Interviewer: A tyrosine on one of the target's loops sits where the heavy and light chains meet, touched by both. The target is a DUF3630 domain-containing protein from Pseudoalteromonas, possibly just one domain of it, and the binder is an antibody Fv.

The target sequence: MTTKKLFSDHILITPVELPDDEEFELWATIYLHNDAISSLEFEQGADRHLMRFKFKNTPFNLNFEHYSQSIWINCDSQQDLNLLPELYSSL

The starting antibody: VH: QVQLVQSGAEVKKPGASVKVSCKASGYTFTSYYIHWVRQAPGQGLEWMGYIKPKSGKASYHQNFKDRVTMTRDTSISTAYMELSRLRSDDTAVYYCARFNISNDPDPDSVIWGQGTTVTVSS VL: DIVMSQSPSSLSASVGDRVTITCKSSQSLDDKKYGIIYLAWYQQKPGKSPKLLIYWASYLASGVPDRFSGSGSGTDFTLTISSLQPEDFATYYCQQTEEGITFGQGTKLEIK

Predicted complex (target, then binder):
């Protein structure tokens, strides 16, 4: 079972079976398949990847980091952090 | 219980090669990258690179890329690091590690193997 | 490579003391695009493999006592032990994962 932990500025996601970097896009698309989530847009980096998405018309990022294989959700604006607990509950 | 268990100590002459094994247990081997880090006597930690066990693709630090080969055998959940053209300054303890970060009560934290001492002497 | 410089190289202290170890990187470890700081702290006892203490500069790893704390951003980072215990005498390493992986040279913490 994928677990999650809420922090003040991010949500840490721990899948049962971690995707590698080549699998992350598909995994993220499945994980974010939710009526409250829209506008998925994948961005590939060298050592990091992210899936941009919207929740309640507010942009968020689902991120992957290669070296620790960490997966977390953050947002670009401090103003939007107030939605993070509600997003956490919807996942 | 999550473990990384490494092969035993090796004594080699300059110019030889060494292949160190790292057997994983207690988790899905193909889901987690295996990193290799070495530590010369009295020195700090030096990252050598990692392998993605699912694909077998490896990424090497530039200081090692022409002498190191990282492989794995998924049927026995084992990763390997081979260092060739050994020099005396390759004498070190070689660690495999899984650097996955967990901050939940889940016991899956960063896990290191016990280390393999490789001694290169004439 | 990003160079990681620790200070001091060694330190003597007594049980109960507050200890501070610093780490400086040759470039910023902050990543505003991904919202984290690529800095970790490890503890290593003689003859043992390293153990993660702190990740992302300030987050405590699972099972690590809360007398350990991390702080800092950009290029300047600090590991603090608020009240030393006998089991805390070890060598401490910072680690960056912004670009590849590099470790600091280590800080050896000895009993006084």
């Amino acid at each position: 079972m994928t677990t999650k932990k809420l922090f003040s500025d991010h949500i840490l996601i721990t899948p049962v079976e971690l995707p590698d970097d080549e699998e992350f896009e598909l995994w993220a698309t499945i994980y974010l398949h939710n009526d409250a989530i829209s506008s998925l847009e994948f961005e590939q980096g060298a050592d990091r990847h992210l899936m941009r998405f919207k929740f309640k018309n507010t942009p968020f990022n689902l991120n992957f980091e290669h070296y620790s294989q960490s997966i977390w959700i953050n947002c670009d604006s401090q103003q939007d952090l107030n939605l993070l607990p509600e997003l956490y509950s919807s996942l | 219980q999550v473990q990384l268990v490494q092969s035993g100590a090796e004594v080699k002459k300059p110019g030889a090669s060494v292949k160190v094994s790292c057997k994983a247990s207690g988790y899905t081997f193909t889901s987690y990258y295996i990193h290799w880090v070495r530590q010369a006597p009295g020195q700090g930690l030096e990252w050598m690179g990692y392998i993605k066990p699912k694909s077998g693709k490896a990424s090497y630090h530039q200081n090692f890329k022409d002498r190191v080969t990282m492989t794995r055998d998924t049927s026995i959940s084992t990763a390997y690091m081979e260092l060739s053209r050994l020099r005396s300054d390759d004498t070190a303890v070689y660690y495999c590690a899984r650097f996955n970060i967990s901050n939940d009560p889940d016991p899956d934290s960063v896990i290191w193997g016990q280390g393999t001492t490789v001694t290169v002497s004439s | 490579d990003i160079v990681m410089s620790q200070s001091p190289s060694s330190l003597s202290a007594s049980v109960g003391d507050r200890v501070t170890i610093t780490c400086k990187s040759s470039q910023s470890l902050d990543d505003k695009k991904y919202g984290i700081i690529y800095l970790a702290w490890y503890q290593q006892k003689p003859g043992k493999s390293p153990k993660l203490l702190i990740y992302w500069a300030s987050y405590l790893a699972s099972g690590v006592p809360d007398r350990f704390s991390g702080s800092g951003s950009g290029t300047d980072f600090t590991l603090t032990i608020s009240s030393l215990q006998p089991e805390d005498f070890a060598t401490y390493y910072c680690q960056q994962t912004e670009e590849g992986i590099t470790f600091g040279q280590g800080t050896k913490l000895e009993i006084k």

How should we read the mutants?

Designer: Every structure here is computed rather than measured, as is every verdict on whether binding improves, suffers or holds. Numbering runs sequentially along each chain. Antibody residues are marked heavy or light, and the others, like that tyrosine, Tyr67, are the target's. Each mutant is built on and compared with the reference, the best design so far.

Interviewer: What about heavy Asn103Val with light Tyr59Trp?

Designer: Heavy Asn103, in CDR-H3, rests against the target's Lys5 and Leu12. Light Tyr59, in CDR-L2, touches Phe7 and His10 and hydrogen-bonds to Asp9. The pair is predicted to leave binding about level, so the starting design stays. The valine spreads over Thr3, Lys4 and Leu12 through Thr14, while the tryptophan loses the Asp9 bond. A gain may offset a loss, or neither may matter much.

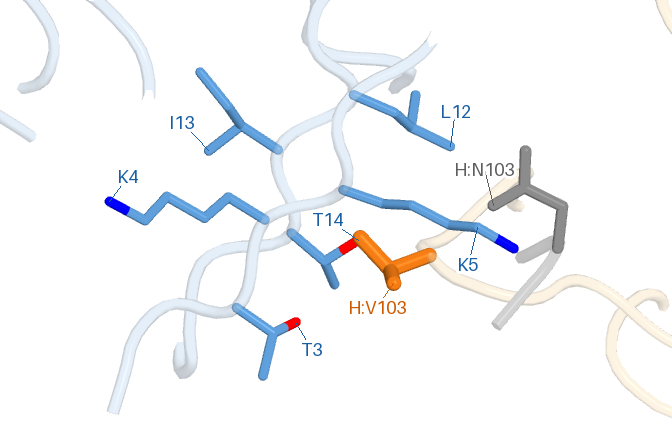
Heavy Asn103Val near target Thr3, Lys5, Leu12 and Thr14, with the old binder laid onto the new pose, the old side chain gray, the new one orange and target residues blue. Dashes in these pictures mark polar contacts in a single prediction; the text counts only contacts that most of the models share.

Interviewer: And light Tyr34Phe with light Tyr38Leu?

Designer: Both are in CDR-L1. Light Tyr34 lies against Arg48, Leu50 and Asn63 on the target's strands, and light Tyr38 touches Glu65 and hydrogen-bonds to Arg48. This mutant is predicted to strengthen binding and becomes the reference. The phenylalanine adds His49 and Trp72 to its neighbours, while the leucine keeps its packing without the hydrogen bond. Elsewhere, light Asp31 meets Arg48 and heavy Tyr50 engages His66. The patch around Leu50 and Trp72 may prefer less polar partners, though neither change can be credited alone.

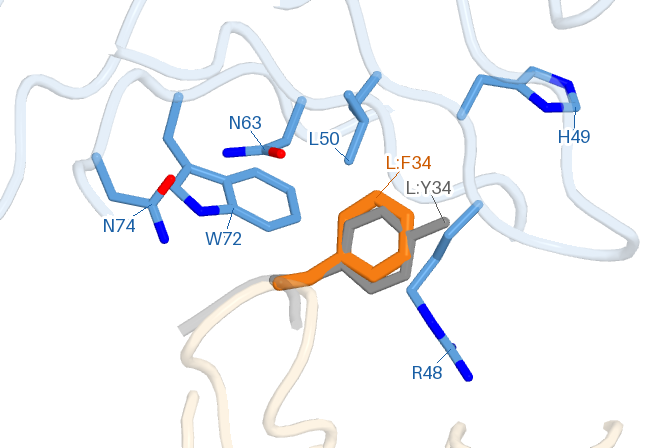
Light Tyr34Phe among target Arg48, His49, Leu50 and Trp72.

Interviewer: How does heavy Lys52Asn fare?

Designer: That CDR-H2 lysine forms a salt bridge with Asp21, on an acidic stretch of target helix. Replacing it is expected to hurt, so it stays. The asparagine hydrogen-bonds to Asp20 instead, but a neutral amide probably cannot match a positive charge among so many carboxylates.

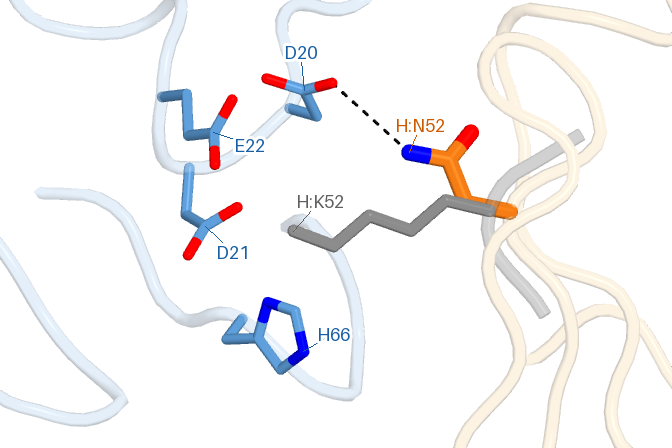
Heavy Lys52Asn beside target Asp20, Asp21 and Glu22.

Interviewer: What happens nearby with heavy Tyr50Arg?

Designer: In the reference, heavy Tyr50 leans on His66 and Tyr67 and hydrogen-bonds to the histidine. Arginine is predicted to weaken binding sharply and is dropped. The hydrogen bond survives, but the packing goes, and framework residue heavy Trp47 also loses Tyr67. That suggests the ring's shape matters more than its polar tip.

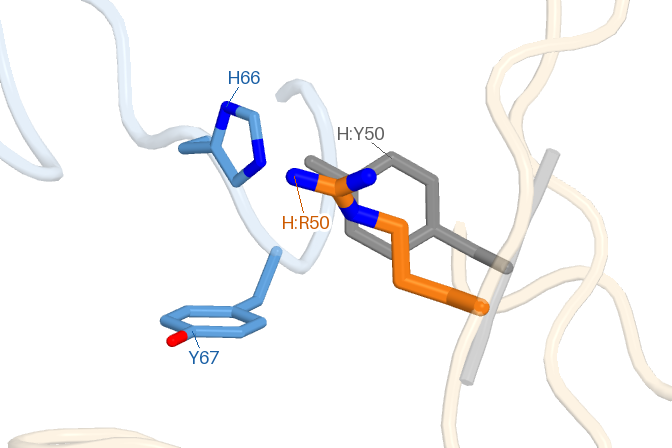
Heavy Tyr50Arg with target His66 and Tyr67.

Interviewer: Take heavy Tyr50His together with light Glu98Leu and light Glu99Pro.

Designer: Besides that same tyrosine, this alters CDR-L3, where light Glu98 makes a salt bridge with Arg48 and light Glu99 only grazes Asp47 and Tyr67. The combination is expected to hurt badly, and the reference stands. The model cannot place this antibody reliably, so there are no new contacts to read. The lost ring, the lost charge or a backbone constrained by proline could each contribute.

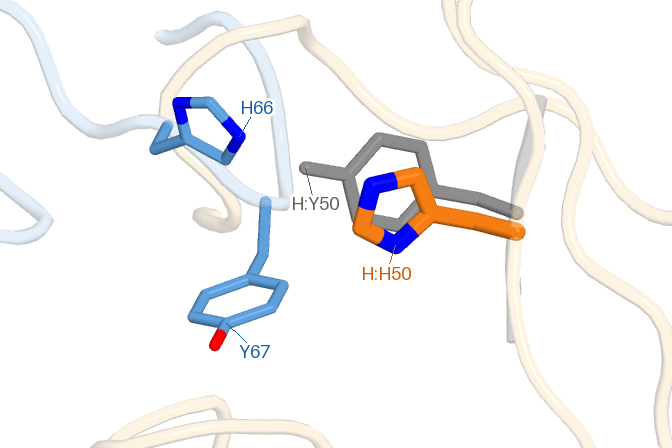
Heavy Tyr50His by target His66 and Tyr67, with the mutant laid onto the reference pose.

Interviewer: What about light Ile101Tyr alone?

Designer: This CDR-L3 isoleucine sits against Tyr67. The prediction is much weaker binding, so the isoleucine is kept. Again no trustworthy pose emerges. My inference is that the space between the chains suits a compact aliphatic side chain beside Tyr67 and has little room for another ring.

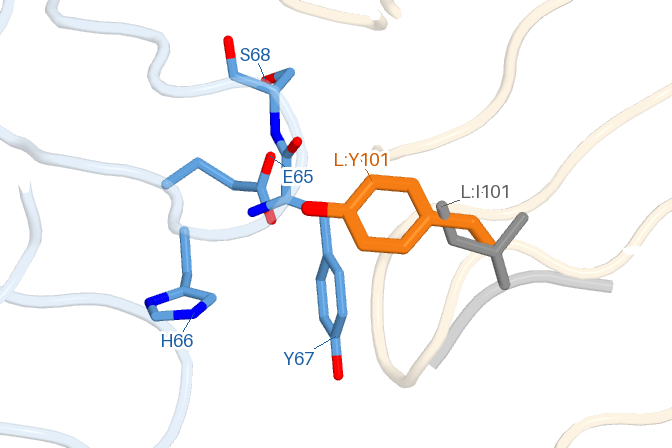
Light Ile101Tyr near target His66, Tyr67 and Ser68, with the mutant overlaid on the reference pose.

Interviewer: And heavy Asn103Asp?

Designer: In the current reference, the asparagine touches Thr3, Lys4, Lys5 and Leu12, and hydrogen-bonds to Thr3, Thr14 and the Leu12 backbone. Aspartate is expected to help, and this mutant is the new reference. It keeps only the Lys5 contact, while heavy Tyr33 gains a hydrogen bond to His66 and light Lys33 comes near the like-charged Arg52. The contacts alone don't explain the gain, though a negative charge plausibly suits the neighbourhood of Lys4 and Lys5.

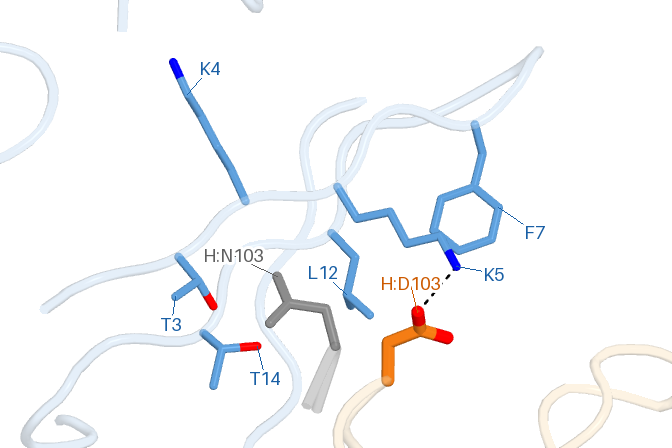
Heavy Asn103Asp near target Thr3, Lys4, Lys5 and Thr14.

Interviewer: How about light Phe34Leu, light Leu38Val and light Tyr55Ile?

Designer: Light Phe34 covers Arg48, His49, Leu50, Asn63 and Trp72, light Leu38 meets Arg48 and Glu65, and light Tyr55, in the framework, brushes Phe7 and Leu12. Together the changes are predicted to weaken binding, and none is kept. The new leucine reaches only Arg48 and Trp72 and loses the backbone bonds to Trp72 and Asn74. The valine hardly reaches Arg48, and the isoleucine has no lasting contact. The smaller side chains probably leave this surface underfilled.

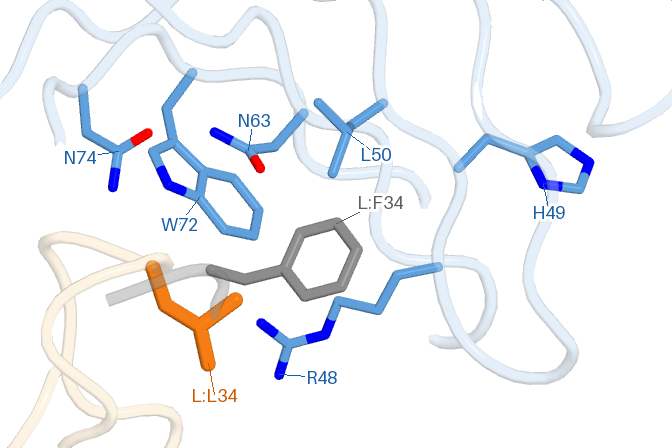
Light Phe34Leu among target Arg48, Leu50, Trp72 and Asn74.

Interviewer: What comes of heavy Tyr33Lys, light Asp31Tyr and light Ile36Asp?

Designer: Heavy Tyr33, in CDR-H1, fits against Asp20, His66 and Gln69, hydrogen-bonding to Asp21 and His66. In CDR-L1, light Asp31 pairs with the charge of Arg48, and light Ile36 rests on Trp72. A large loss of binding is predicted, so the reference holds. The lysine still bonds to His66 but gives up Asp20 and Asp21. The new tyrosine touches Arg48 without a salt bridge, and the aspartate hydrogen-bonds to Trp72 and Asn74. Those new bonds may not repay a missing ring, a broken ion pair and a partly buried charge.

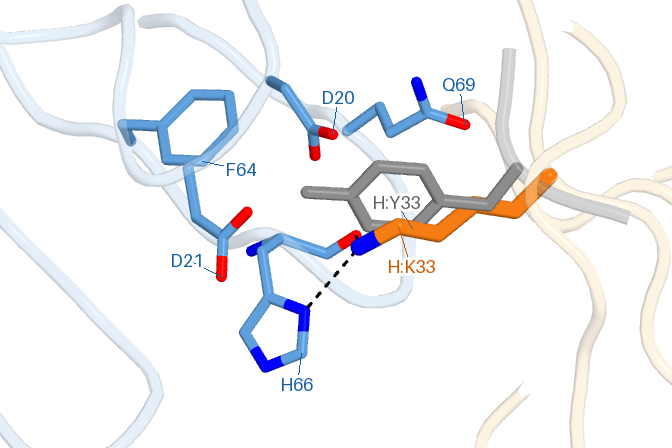
Heavy Tyr33Lys with target Asp20, Asp21, His66 and Gln69.

Interviewer: And heavy Asp103Leu?

Designer: The aspartate lies against Lys5. Leucine is expected to hurt and is not adopted. It touches both Lys4 and Lys5 but offers their charges nothing, and heavy Tyr33 loses its bond to His66. Taken with the asparagine and valine results, this suggests that charge matters more here than contact area.

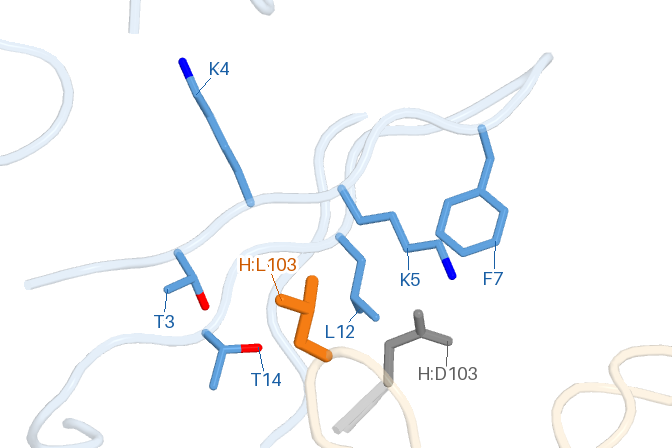
Heavy Asp103Leu near target Lys4, Lys5 and Leu12.

Interviewer: Suppose heavy Tyr33Lys comes with heavy Asn100Gly and light Thr97Tyr.

Designer: Heavy Tyr33 bridges Asp20, Asp21, His66 and Gln69 as before. Heavy Asn100, in CDR-H3, touches Leu18, and light Thr97, in CDR-L3, touches Tyr67. This set is predicted to weaken binding, leaving the reference in place. The lysine now forms a salt bridge with Asp21 and the new tyrosine adds Glu65, but the glycine merely skims Ser68. Losing the ring's packing against Asp20 and His66 may be the cost, although a more flexible CDR-H3 could also be responsible.

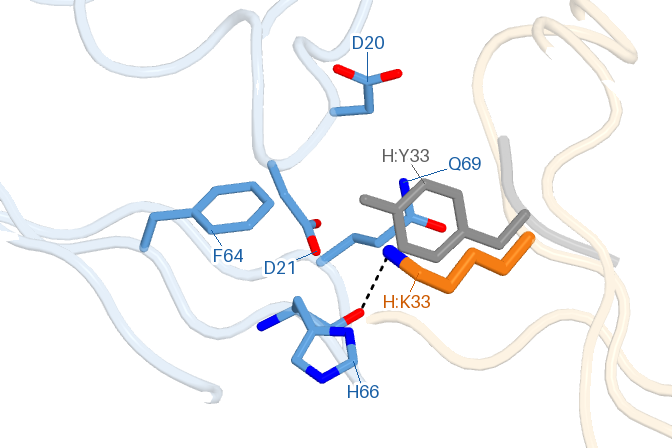
Heavy Tyr33Lys beside target Asp21, Phe64, His66 and Gln69.

Interviewer: What does heavy Ile101Tyr do?

Designer: This CDR-H3 isoleucine contacts Ser68. Predicted binding is essentially unchanged, and the reference keeps its isoleucine. The tyrosine contacts the same serine and nothing more, so the extra bulk seems to be tolerated without finding a use.

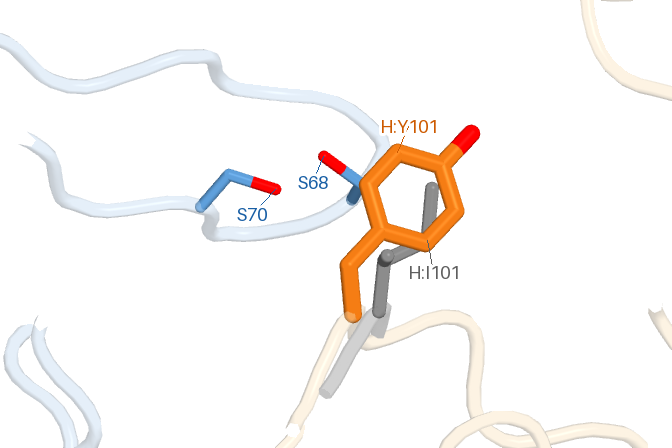
Heavy Ile101Tyr next to target Ser68 and Ser70.

Interviewer: And heavy Ser102His, light Lys33Tyr and light Ile101Arg?

Designer: Heavy Ser102, in CDR-H3, just reaches Thr14. Light Lys33, in CDR-L1, forms a salt bridge with Glu43 and lies on Leu50 near Arg52, while light Ile101 flanks Tyr67. The mutant is expected to hurt severely and is set aside. With no dependable pose, the cause is uncertain. Crowding at Tyr67 would fit the earlier result for light Ile101Tyr, but the Glu43 pairing is removed too.

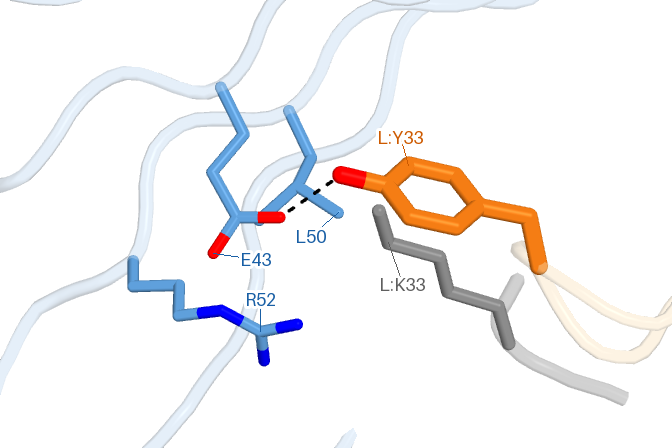
Light Lys33Tyr near target Glu43, Leu50 and Arg52, with the mutant laid onto the reference pose.

Interviewer: What about heavy Tyr32Ala, heavy Asp108Gly and light Glu98Met?

Designer: Heavy Tyr32, in CDR-H1, rests on Leu18. Heavy Asp108, in CDR-H3, has no consistent target contact, and light Glu98 has its salt bridge with Arg48. These changes are predicted to strengthen binding, and all enter the reference. The alanine scarcely meets the target, the glycine stays clear, and the methionine holds Arg48 through its backbone. Meanwhile heavy Thr28 gains Glu17, and heavy Asn100 hydrogen-bonds to Gln69. Perhaps the heavy loops settle closer, or shedding negative charge suits an acidic target, but the effects can't be separated.

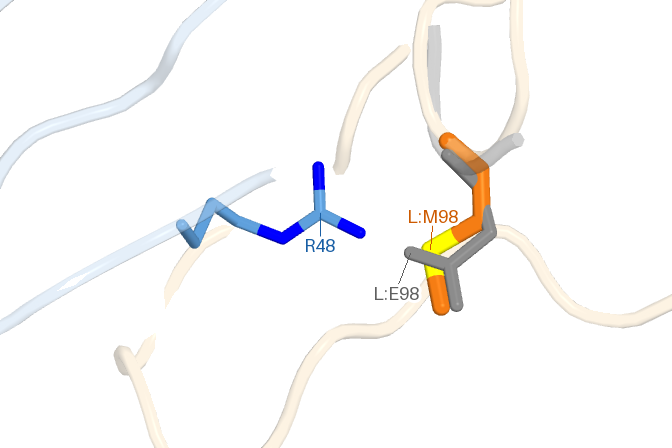
Light Glu98Met with target Arg48.

Interviewer: How does heavy Tyr33Arg fare with light Tyr55Ile?

Designer: Heavy Tyr33 still spans Asp20, Asp21, His66 and Gln69, and light Tyr55 lightly touches Phe7 and Leu12. The pair is predicted to weaken binding greatly and is not kept. The arginine looks well connected, with salt bridges to both aspartates, and the isoleucine makes no stable contact. However, heavy Tyr50 loses its hold on His66, so the tyrosine may help organize its neighbours. The framework change could also cost something, since both mutants carrying it fare worse.

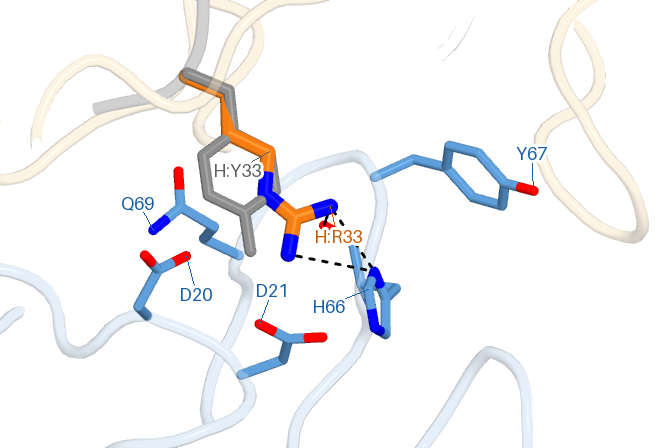
Heavy Tyr33Arg among target Asp20, Asp21, His66 and Gln69.

Interviewer: Which design comes out best?

Designer: The one carrying heavy Tyr32Ala, Asn103Asp and Asp108Gly, with light Tyr34Phe, Tyr38Leu and Glu98Met. It is predicted to bind far better than the start, and its interface is modelled with confidence.

Its sequence: VH: QVQLVQSGAEVKKPGASVKVSCKASGYTFTSAYIHWVRQAPGQGLEWMGYIKPKSGKASYHQNFKDRVTMTRDTSISTAYMELSRLRSDDTAVYYCARFNISDDPDPGSVIWGQGTTVTVSS VL: DIVMSQSPSSLSASVGDRVTITCKSSQSLDDKKFGIILLAWYQQKPGKSPKLLIYWASYLASGVPDRFSGSGSGTDFTLTISSLQPEDFATYYCQQTMEGITFGQGTKLEIK

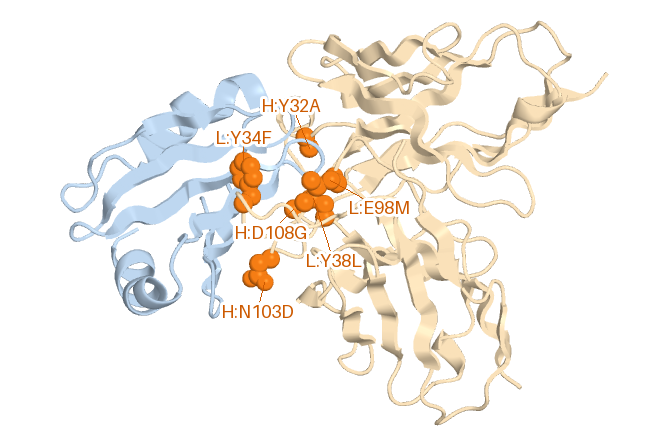
The whole final complex, with the target pale blue, the binder pale orange and the side chains that differ from the start as orange spheres.

Interviewer: So what does this target want from a binder?

Designer: The predictions favor a close fit around the His66 and Tyr67 loop. That means tyrosines at heavy 33 and 50 against His66, and a compact hydrophobic residue at light 101 joining heavy Trp47 against Tyr67. On the strands, they favor phenylalanine at light 34 together with leucine at light 38, covering the surface around Arg48, Leu50 and Trp72.

They also favor locally matched charges: lysine at heavy 52 for Asp21, and aspartate at heavy 103, which forms a salt bridge with Lys5 in the best design. That design also pairs heavy Lys54 with Glu23, heavy Lys57 with Glu22, light Asp31 with Arg48 and light Lys33 with Glu43, though no mutant isolates these. The predictions argue against trading the central tyrosines for long basic side chains, enlarging light 101 or trimming the CDR-L1 packing further, and against assuming that an extra contact means a better design.